Notes on a minibinder against a bacterial PD(D/E)XK endonuclease domain-containing protein

The binder covers a mixed surface on this target: the end of a helix near the start of the chain, the edges of several strands, and the loops between them. Greasy and aromatic side chains sit there beside lysines, an arginine and a few acids. The target is a bacterial protein with a PD(D/E)XK endonuclease domain, and the binder is a 78-residue helical minibinder. Nothing here was tested at the bench; the structures and the effects on binding all come from computation.

Target sequence: MSLKPQIVGNVGLYYVCFQLSLLGWNVMPTARNARGIDVVAYNGDASAYLGIQVKSLSKRSAVPVGTSLSKVMGDYWIVVTRIATTPVAYVLSQTEVLDRTHKAEKDGKASYWIEPGAYEVEEFKNAWPKIKLTFSET
Starting binder sequence: MSLRERLARVLLHEYRYAMVQRELPAESGVPFDEVLGQIVAGEIGDPEAAVRRVLDQEQDAEVRDWTLAALDRFYASQ

This is the structural model for those sequences.
């Protein structure tokens, strides 16, 4: 089944919200046009918040990061693959996004991407419990 | 490096540059990587036609036009 891009994005968003809710997070999908954050998750007393980017893929492909690493936002990026069948999520912290992003540059034109071989890592696979309030502990 | 490999590298770079410049989300991408991989693997008899066909699926006109211009420049320089 071939899903339109908007639907692929929605399925990934809802899947992340579902999985985070199972772990006890309060979740709020952001409005359209919210830059860099697709889901806000917060703890039971709303004393701390996490920003999460969701990257939805119906086919195995590289994930676009952007025009520079300085624009990377979010505490976690969750790459949701196999949207139309059995979703598999890869959970990356912001540091892991930065570490695994490849820069391609030629003639002053640069783009930043995460290749499948860089995000399809066993430690990231369905690693929902990895998501935690790192700011409150540092 | 073969002609097909050079074509694939040029087009992948230009397509990716255009996508991030347009801030397009991951789910909006056409299967460009897959088609270029098939071209490099020798699985496609007419690479230029295959590139034009997959780019016809690209709904963002700026990304499509940018990448098509790169295709035209590539063959004009050979």
């Amino acid at each position: 089944m071939s899903l339109k891009p908007q639907i692929v994005g929605n399925v990934g968003l809802y899947y992340v919200c579902f999985q985070l809710s199972l772990l006890g997070w309060n979740v709020m999908p952001t409005a359209r046009n919210a830059r860099g954050i697709d889901v806000v998750a917060y703890n039971g007393d709303a004393s701390a918040y996490l920003g999460i980017q969701v990257k939805s893929l119906s086919k195995r492909s590289a994930v676009p990061v952007g025009t520079s690493l300085s624009k990377v936002m979010g505490d976690y990026w969750i790459v949701v693959t196999r949207i139309a069948t059995t979703p598999v999520a890869y959970v990356l912290s912001q540091t892991e996004v930065l570490d695994r992003t490849h820069k391609a540059e030629k003639d002053g034109k640069a783009s930043y991407w995460i290749e499948p071989g860089a995000y399809e890592v066993e430690e990231f696979k369905n690693a929902w419990p990895k998501i935690k309030l790192t700011f409150s502990e540092t | 490096m073969s002609l097909r490999e050079r074509l694939a590298r040029v087009l992948l770079h230009e397509y990716r540059y255009a996508m991030v410049q347009r801030e397009l989300p991951a789910e909006s991408g056409v299967p460009f990587d897959e088609v270029l991989g098939q071209i490099v693997a020798g699985e496609i008899g007419d690479p230029e036609a295959a590139v034009r066909r997959v780019l016809d699926q690209e709904q963002d006109a700026e990304v499509r036009d940018w990448t098509l211009a790169a295709l035209d420049r590539f063959y004009a320089s050979q």

In the starting model, the binder's helix 1 did most of the work. Its V20 sat against the target's G66, T67, S111 and W113, and its M19 also touched W113. Binder R16 met W113 and paired with E115, binder E14 paired with K109, and Y17 rested on K109. In the loop that follows, binder E23 paired with the target's R35. On helix 2, binder A26 lay against P64, and E27 against P5, V8 and G9.

The first mutant carried two changes to the starting design, S to A at position 28 and L to R at position 68. The predicted effect was strongly negative, so the starting design was kept. Binder S28, on helix 2, had only grazed the target's P5, and L68, on helix 4, had no lasting contact. The model could not place the mutant with confidence, and the old contacts do not explain so large a drop.

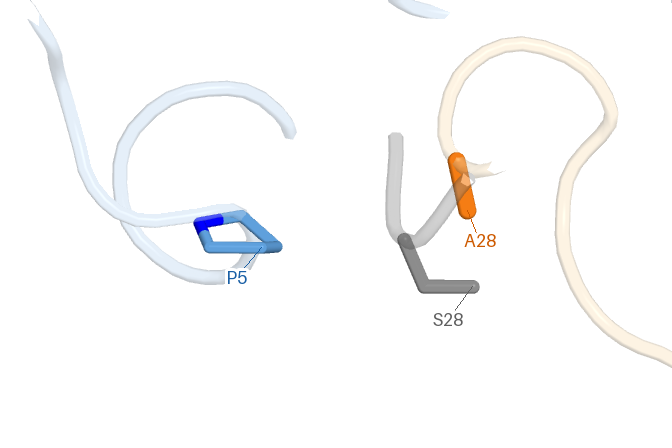
S to A at position 28, laid onto the earlier design's pose, with the old side chain in gray, the new one in orange and the target's P5 in blue. Throughout, dashed lines are the polar contacts of just the one model drawn; the description keeps to bonds found in a majority of the models.

The next mutant combined E to D at position 14 with M to F at position 19. It was expected to hurt binding badly, and the starting design stayed the best design so far. Binder E14 had paired with the target's K109, and M19 had covered W113; no reliable interface was predicted afterwards. Aspartate keeps the charge but is shorter, and phenylalanine is stiffer than methionine, so either change may have contributed.

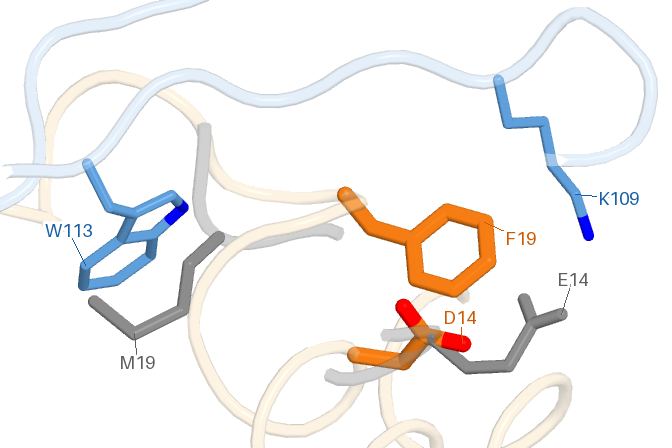
M to F at position 19 and E to D at position 14, laid onto the earlier pose, with the target's K109 and W113.

Then came H to E at position 13 and V to A at position 20. The predicted effect was again strongly negative, and the mutant was dropped. Binder H13 had lain against the target's E105 and K106, while V20 filled the space by G66, T67, S111 and W113. The new glutamate would bring a negative charge near E105, and alanine is smaller than valine; both are plausible causes, and the trial cannot separate them.

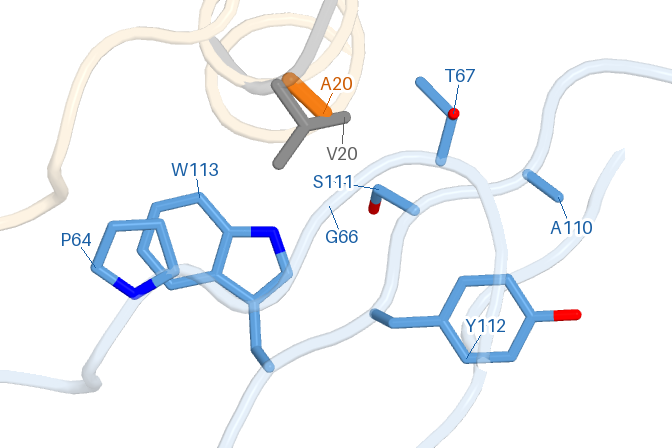
V to A at position 20, laid onto the earlier pose, with the target's P64, G66, T67, A110, S111, Y112 and W113.

Three changes followed together: V to L at position 20, A to D at position 26 and D to V at position 33. This mutant was expected to hurt binding greatly, and the starting design was kept. Binder A26 had sat on the target's P64, and D33 had only brushed A62. A charged aspartate probably suits a proline surface poorly, though the larger side chain at position 20 may matter as much.

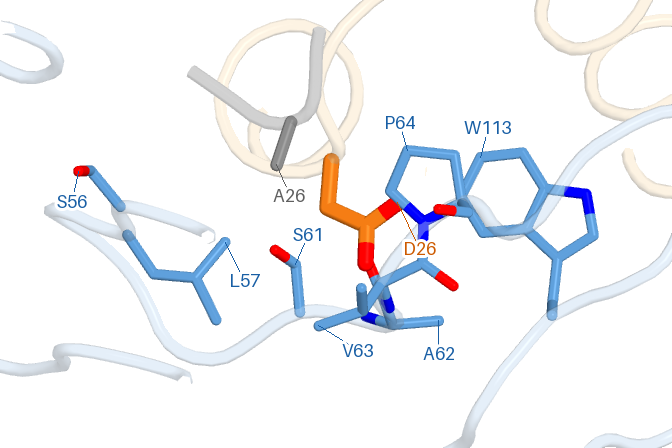
A to D at position 26, laid onto the earlier pose, with the target's S56, L57, S61, A62, V63, P64 and W113.

The next mutant had R to S at position 22, G to A at position 29 and D to E at position 33. The predicted effect was positive, and all three changes were carried forward. Positions 22 and 29 made no steady contact before or after. Binder E33, one carbon longer than the aspartate, was modelled in a hydrogen bond with the target's S61. Elsewhere, M19 gained P64, A26 gained L57, and E27 hydrogen-bonded to the backbone of S58 while leaving G9. Alanine also favors helix more than glycine does, but no single change can be credited.

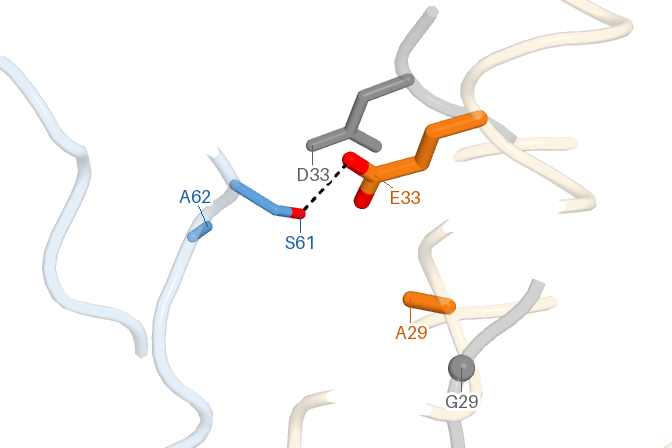
D to E at position 33 and G to A at position 29, with the target's S61 and A62.

On this new best design so far, a mutant took R to N at position 16, M to R at position 19 and V to A at position 20. A large negative effect was predicted, and it was set aside. Binder R16 had touched the target's W113 and paired with E115, M19 had covered P64 and W113, and V20 had met G66, S111 and W113. Asparagine cannot replace the lost charge pair, and arginine puts a charge where methionine was greasy. Three changes at once leave the blame shared.

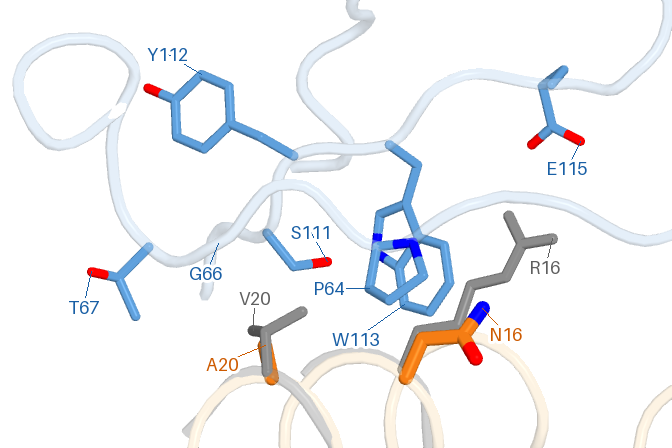
V to A at position 20 and R to N at position 16, laid onto the earlier pose, with the target's P64, G66, T67, S111, Y112, W113 and E115.

Next were V to I at position 20, Q to E at position 21 and E to L at position 23. The mutant was expected to hurt binding severely, so the best design so far did not change. Binder Q21 had merely skimmed the target's T67, but E23 had held a salt bridge with R35. Leucine cannot form that pair, which is one likely cost among the three changes.

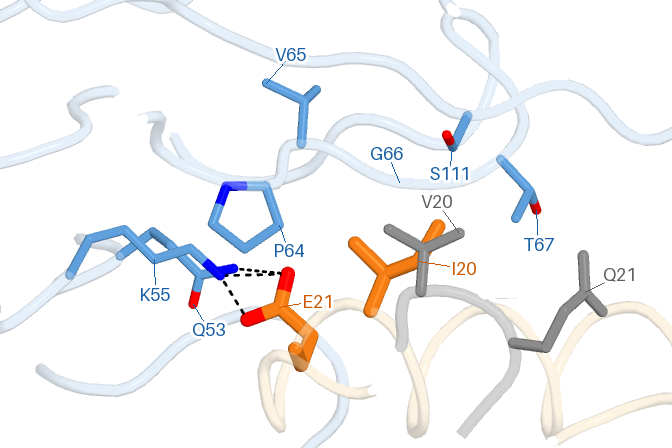
V to I at position 20 and Q to E at position 21, with the target's Q53, K55, P64, V65, G66, T67 and S111.

A mutant with V to T at position 20 and A to P at position 61 came after. The predicted effect was negative, though not drastic, and it was not kept. Binder T20 still touched the target's G66, T67 and S111 but lost W113, and M19 lost P64. Threonine is more polar than valine, which may suit W113 less. Position 61, on helix 4, never touched the target, but proline there could disturb the helix.

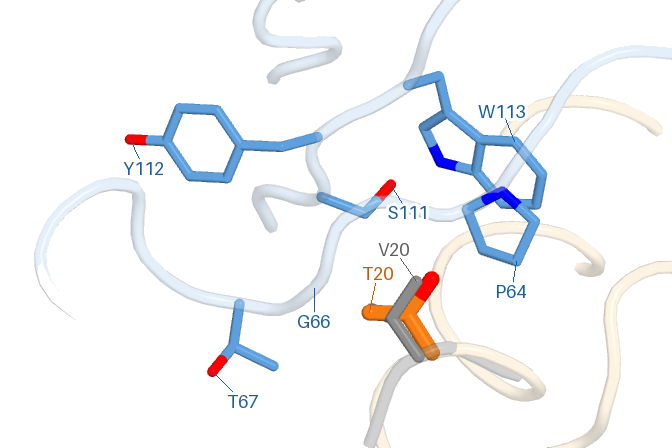
V to T at position 20, with the target's P64, G66, T67, S111, Y112 and W113.

The following mutant joined E to S at position 23, A to L at position 26 and E to A at position 27. A strongly negative effect was predicted, and it went no further. Binder E23 had paired with the target's R35, A26 had rested on L57 and P64, and E27 had touched P5 and V8 and hydrogen-bonded to S58. Serine and alanine both give up a negative charge, so lost polar contacts are a likely part of the cause.

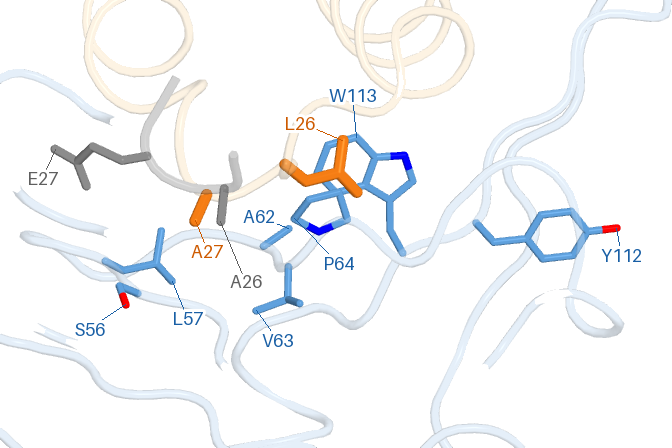
E to A at position 27 and A to L at position 26, laid onto the earlier pose, with the target's S56, L57, A62, V63, P64, Y112 and W113.

Another mutant brought R to F at position 16, V to A at position 20 and E to D at position 27. It was expected to hurt a great deal, and the best design so far stood. Phenylalanine could still meet the target's W113 as one ring against another, but it has no charge to offer E115. That loss may count, alongside the smaller side chain at position 20 and the shorter acid at position 27, near S58.

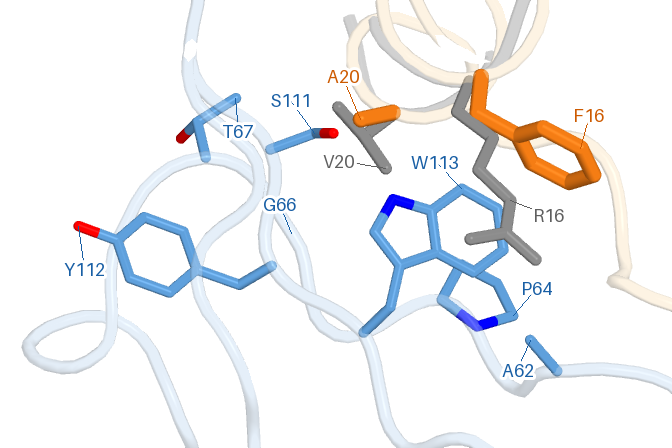
V to A at position 20 and R to F at position 16, laid onto the earlier pose, with the target's A62, P64, G66, T67, S111, Y112 and W113.

Next, R became T at position 16, S became V at position 28 and E became Y at position 34. The predicted effect was negative by a wide margin, and the mutant was discarded. Binder R16 had its pair with the target's E115, and E34, on helix 2, had a salt bridge with K59. Both pairs need a charge that threonine and tyrosine lack, a reasonable though unproven explanation.

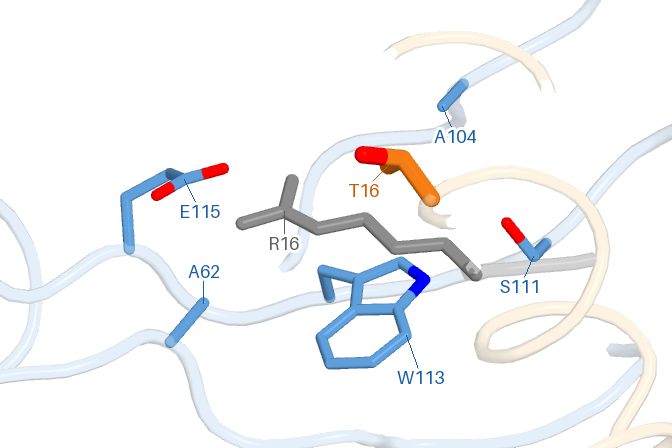
R to T at position 16, laid onto the earlier pose, with the target's A62, A104, S111, W113 and E115.

A mutant then combined R to K at position 16, Y to R at position 17 and M to I at position 19. It too was expected to hurt binding severely, and nothing was carried forward. Lysine keeps the positive charge facing the target's E115, so charge loss cannot be the reason here. Binder Y17 had lain on K109 and A110, and an arginine there would set like charges together, a likely problem.

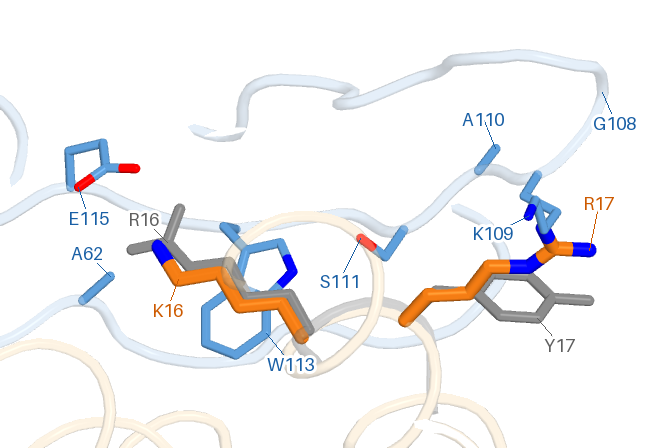
R to K at position 16 and Y to R at position 17, laid onto the earlier pose, with the target's A62, G108, K109, A110, S111, W113 and E115.

The changes after that were R to V at position 16, V to A at position 20 and A to R at position 26. The predicted effect was strongly negative, leaving the best design so far in place. Binder A26 had been a small contact on the target's L57 and P64. A long, charged arginine probably fits that greasy spot badly, but the other two changes also altered contact residues.

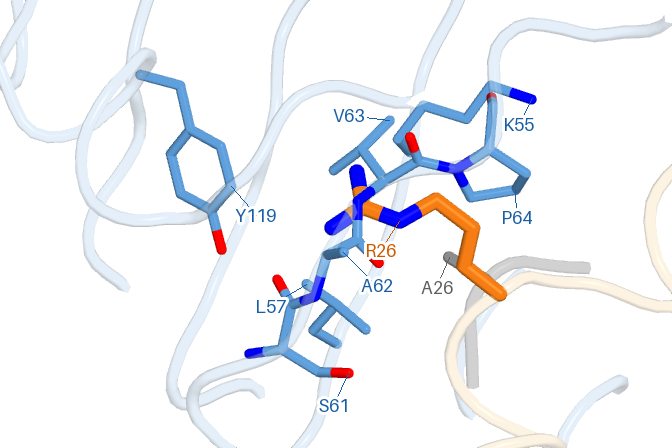
A to R at position 26, laid onto the earlier pose, with the target's K55, L57, S61, A62, V63, P64 and Y119.

E to L at position 14, Y to R at position 17 and E to L at position 34 were tried together. This mutant was expected to hurt binding heavily and was rejected. Binder E14 had paired with the target's K109 and E34 with K59, while Y17 covered K109 and A110. The mutant removes two negative charges and adds a positive one near lysines, an unfavorable electrostatic trade.

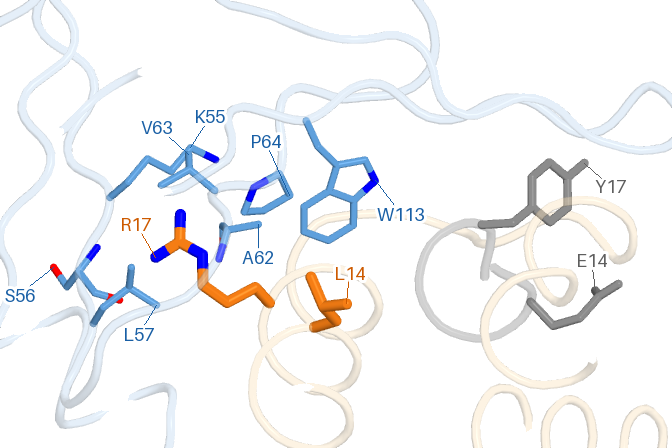
Y to R at position 17 and E to L at position 14, laid onto the earlier pose, with the target's K55, S56, L57, A62, V63, P64 and W113.

A further mutant had V to A at position 20, E to D at position 23 and E to Q at position 34. The predicted effect was negative, but more moderate, and the best design so far remained. Binder A20 kept the target's G66 and S111 but lost W113. D23 no longer reached R35, perhaps because aspartate is shorter, and Q34 still touched K59 without the salt bridge. M19 also lost P64, while S28 gained P5.

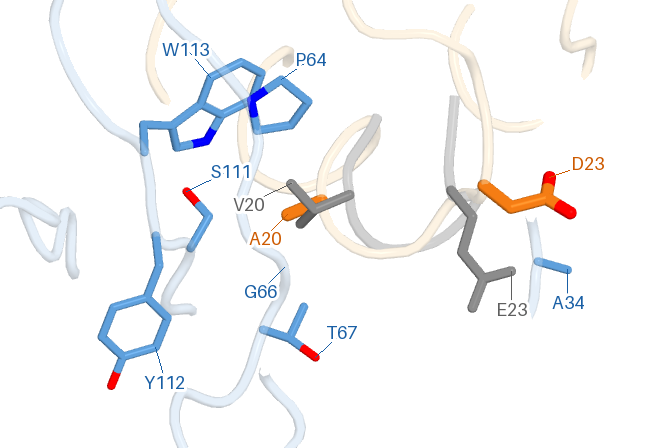
V to A at position 20 and E to D at position 23, with the target's A34, P64, G66, T67, S111, Y112 and W113.

Next came P to D at position 25 and L to M at position 36. The predicted effect was positive, and both changes were carried forward. Binder D25, in the loop before helix 2, only grazed the target's P5 and Q6, where P25 had sat more firmly on P5. Position 36 had no steady contact either way. V20 regained T67 and A29 reached W113, but A26 lost L57 and E33 lost its hydrogen bond to S61. This mixed exchange does not clearly explain the gain.

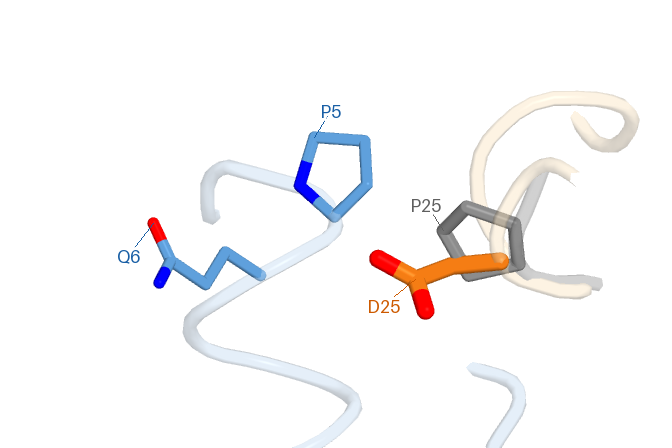
P to D at position 25, with the target's P5 and Q6.

On that design, a mutant took R to Q at position 16 and S to G at position 28. It was expected to hurt binding greatly and was not kept. Glutamine is polar but uncharged, so it cannot keep the salt bridge binder R16 made with the target's E115. Glycine at position 28 may also loosen helix 2, and the two effects cannot be told apart.

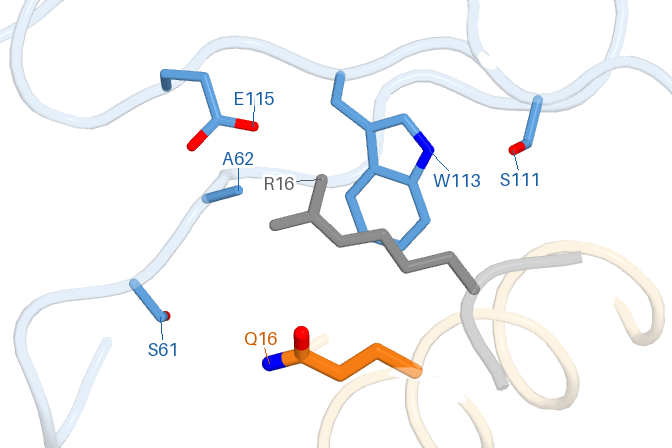
R to Q at position 16, laid onto the earlier pose, with the target's S61, A62, S111, W113 and E115.

The best design overall was therefore the mutant with D25 and M36, which also carried S22, A29 and E33. Its predicted gain over the starting design was large, and its modelled interface was confident.

Final binder sequence: MSLRERLARVLLHEYRYAMVQSELDAESAVPFEEVMGQIVAGEIGDPEAAVRRVLDQEQDAEVRDWTLAALDRFYASQ

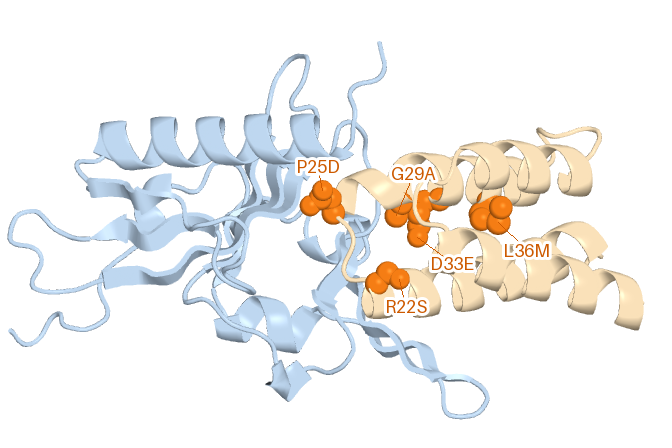
The whole final complex, with the target in pale blue, the binder in pale orange and the side chains that differ from the start as orange spheres.

For this target, the predictions favor a compact, greasy center with charges matched around it. Binder V20 belongs at that center, against the target's G66, T67, S111 and W113; alanine, leucine, isoleucine and threonine all appeared in losing mutants, always with other changes. M19 beside it calls for a flexible, greasy side chain on P64 and W113. Position 26 seems to want something small against P64, since aspartate, leucine and arginine each came with a large predicted loss. R16 is best left as arginine, touching W113 and pairing with E115; even lysine was in a losing mutant. Around the edge, the model favors acids facing the target's basic residues, with E23 toward R35 and E34 toward K59, while E27 is worth keeping beside P5, V8 and S58. Y17 suits K109 and A110, and a positive charge there is best avoided. The predicted gains came from changes at or beyond the rim, at positions 22, 25, 29, 33 and 36, but they arrived in groups, so none is proven helpful alone. Nor is the rim always safe: mutants changing S28 also lost, again in company. The safest reading is to hold the central contacts fixed and explore the edge, ideally one change at a time.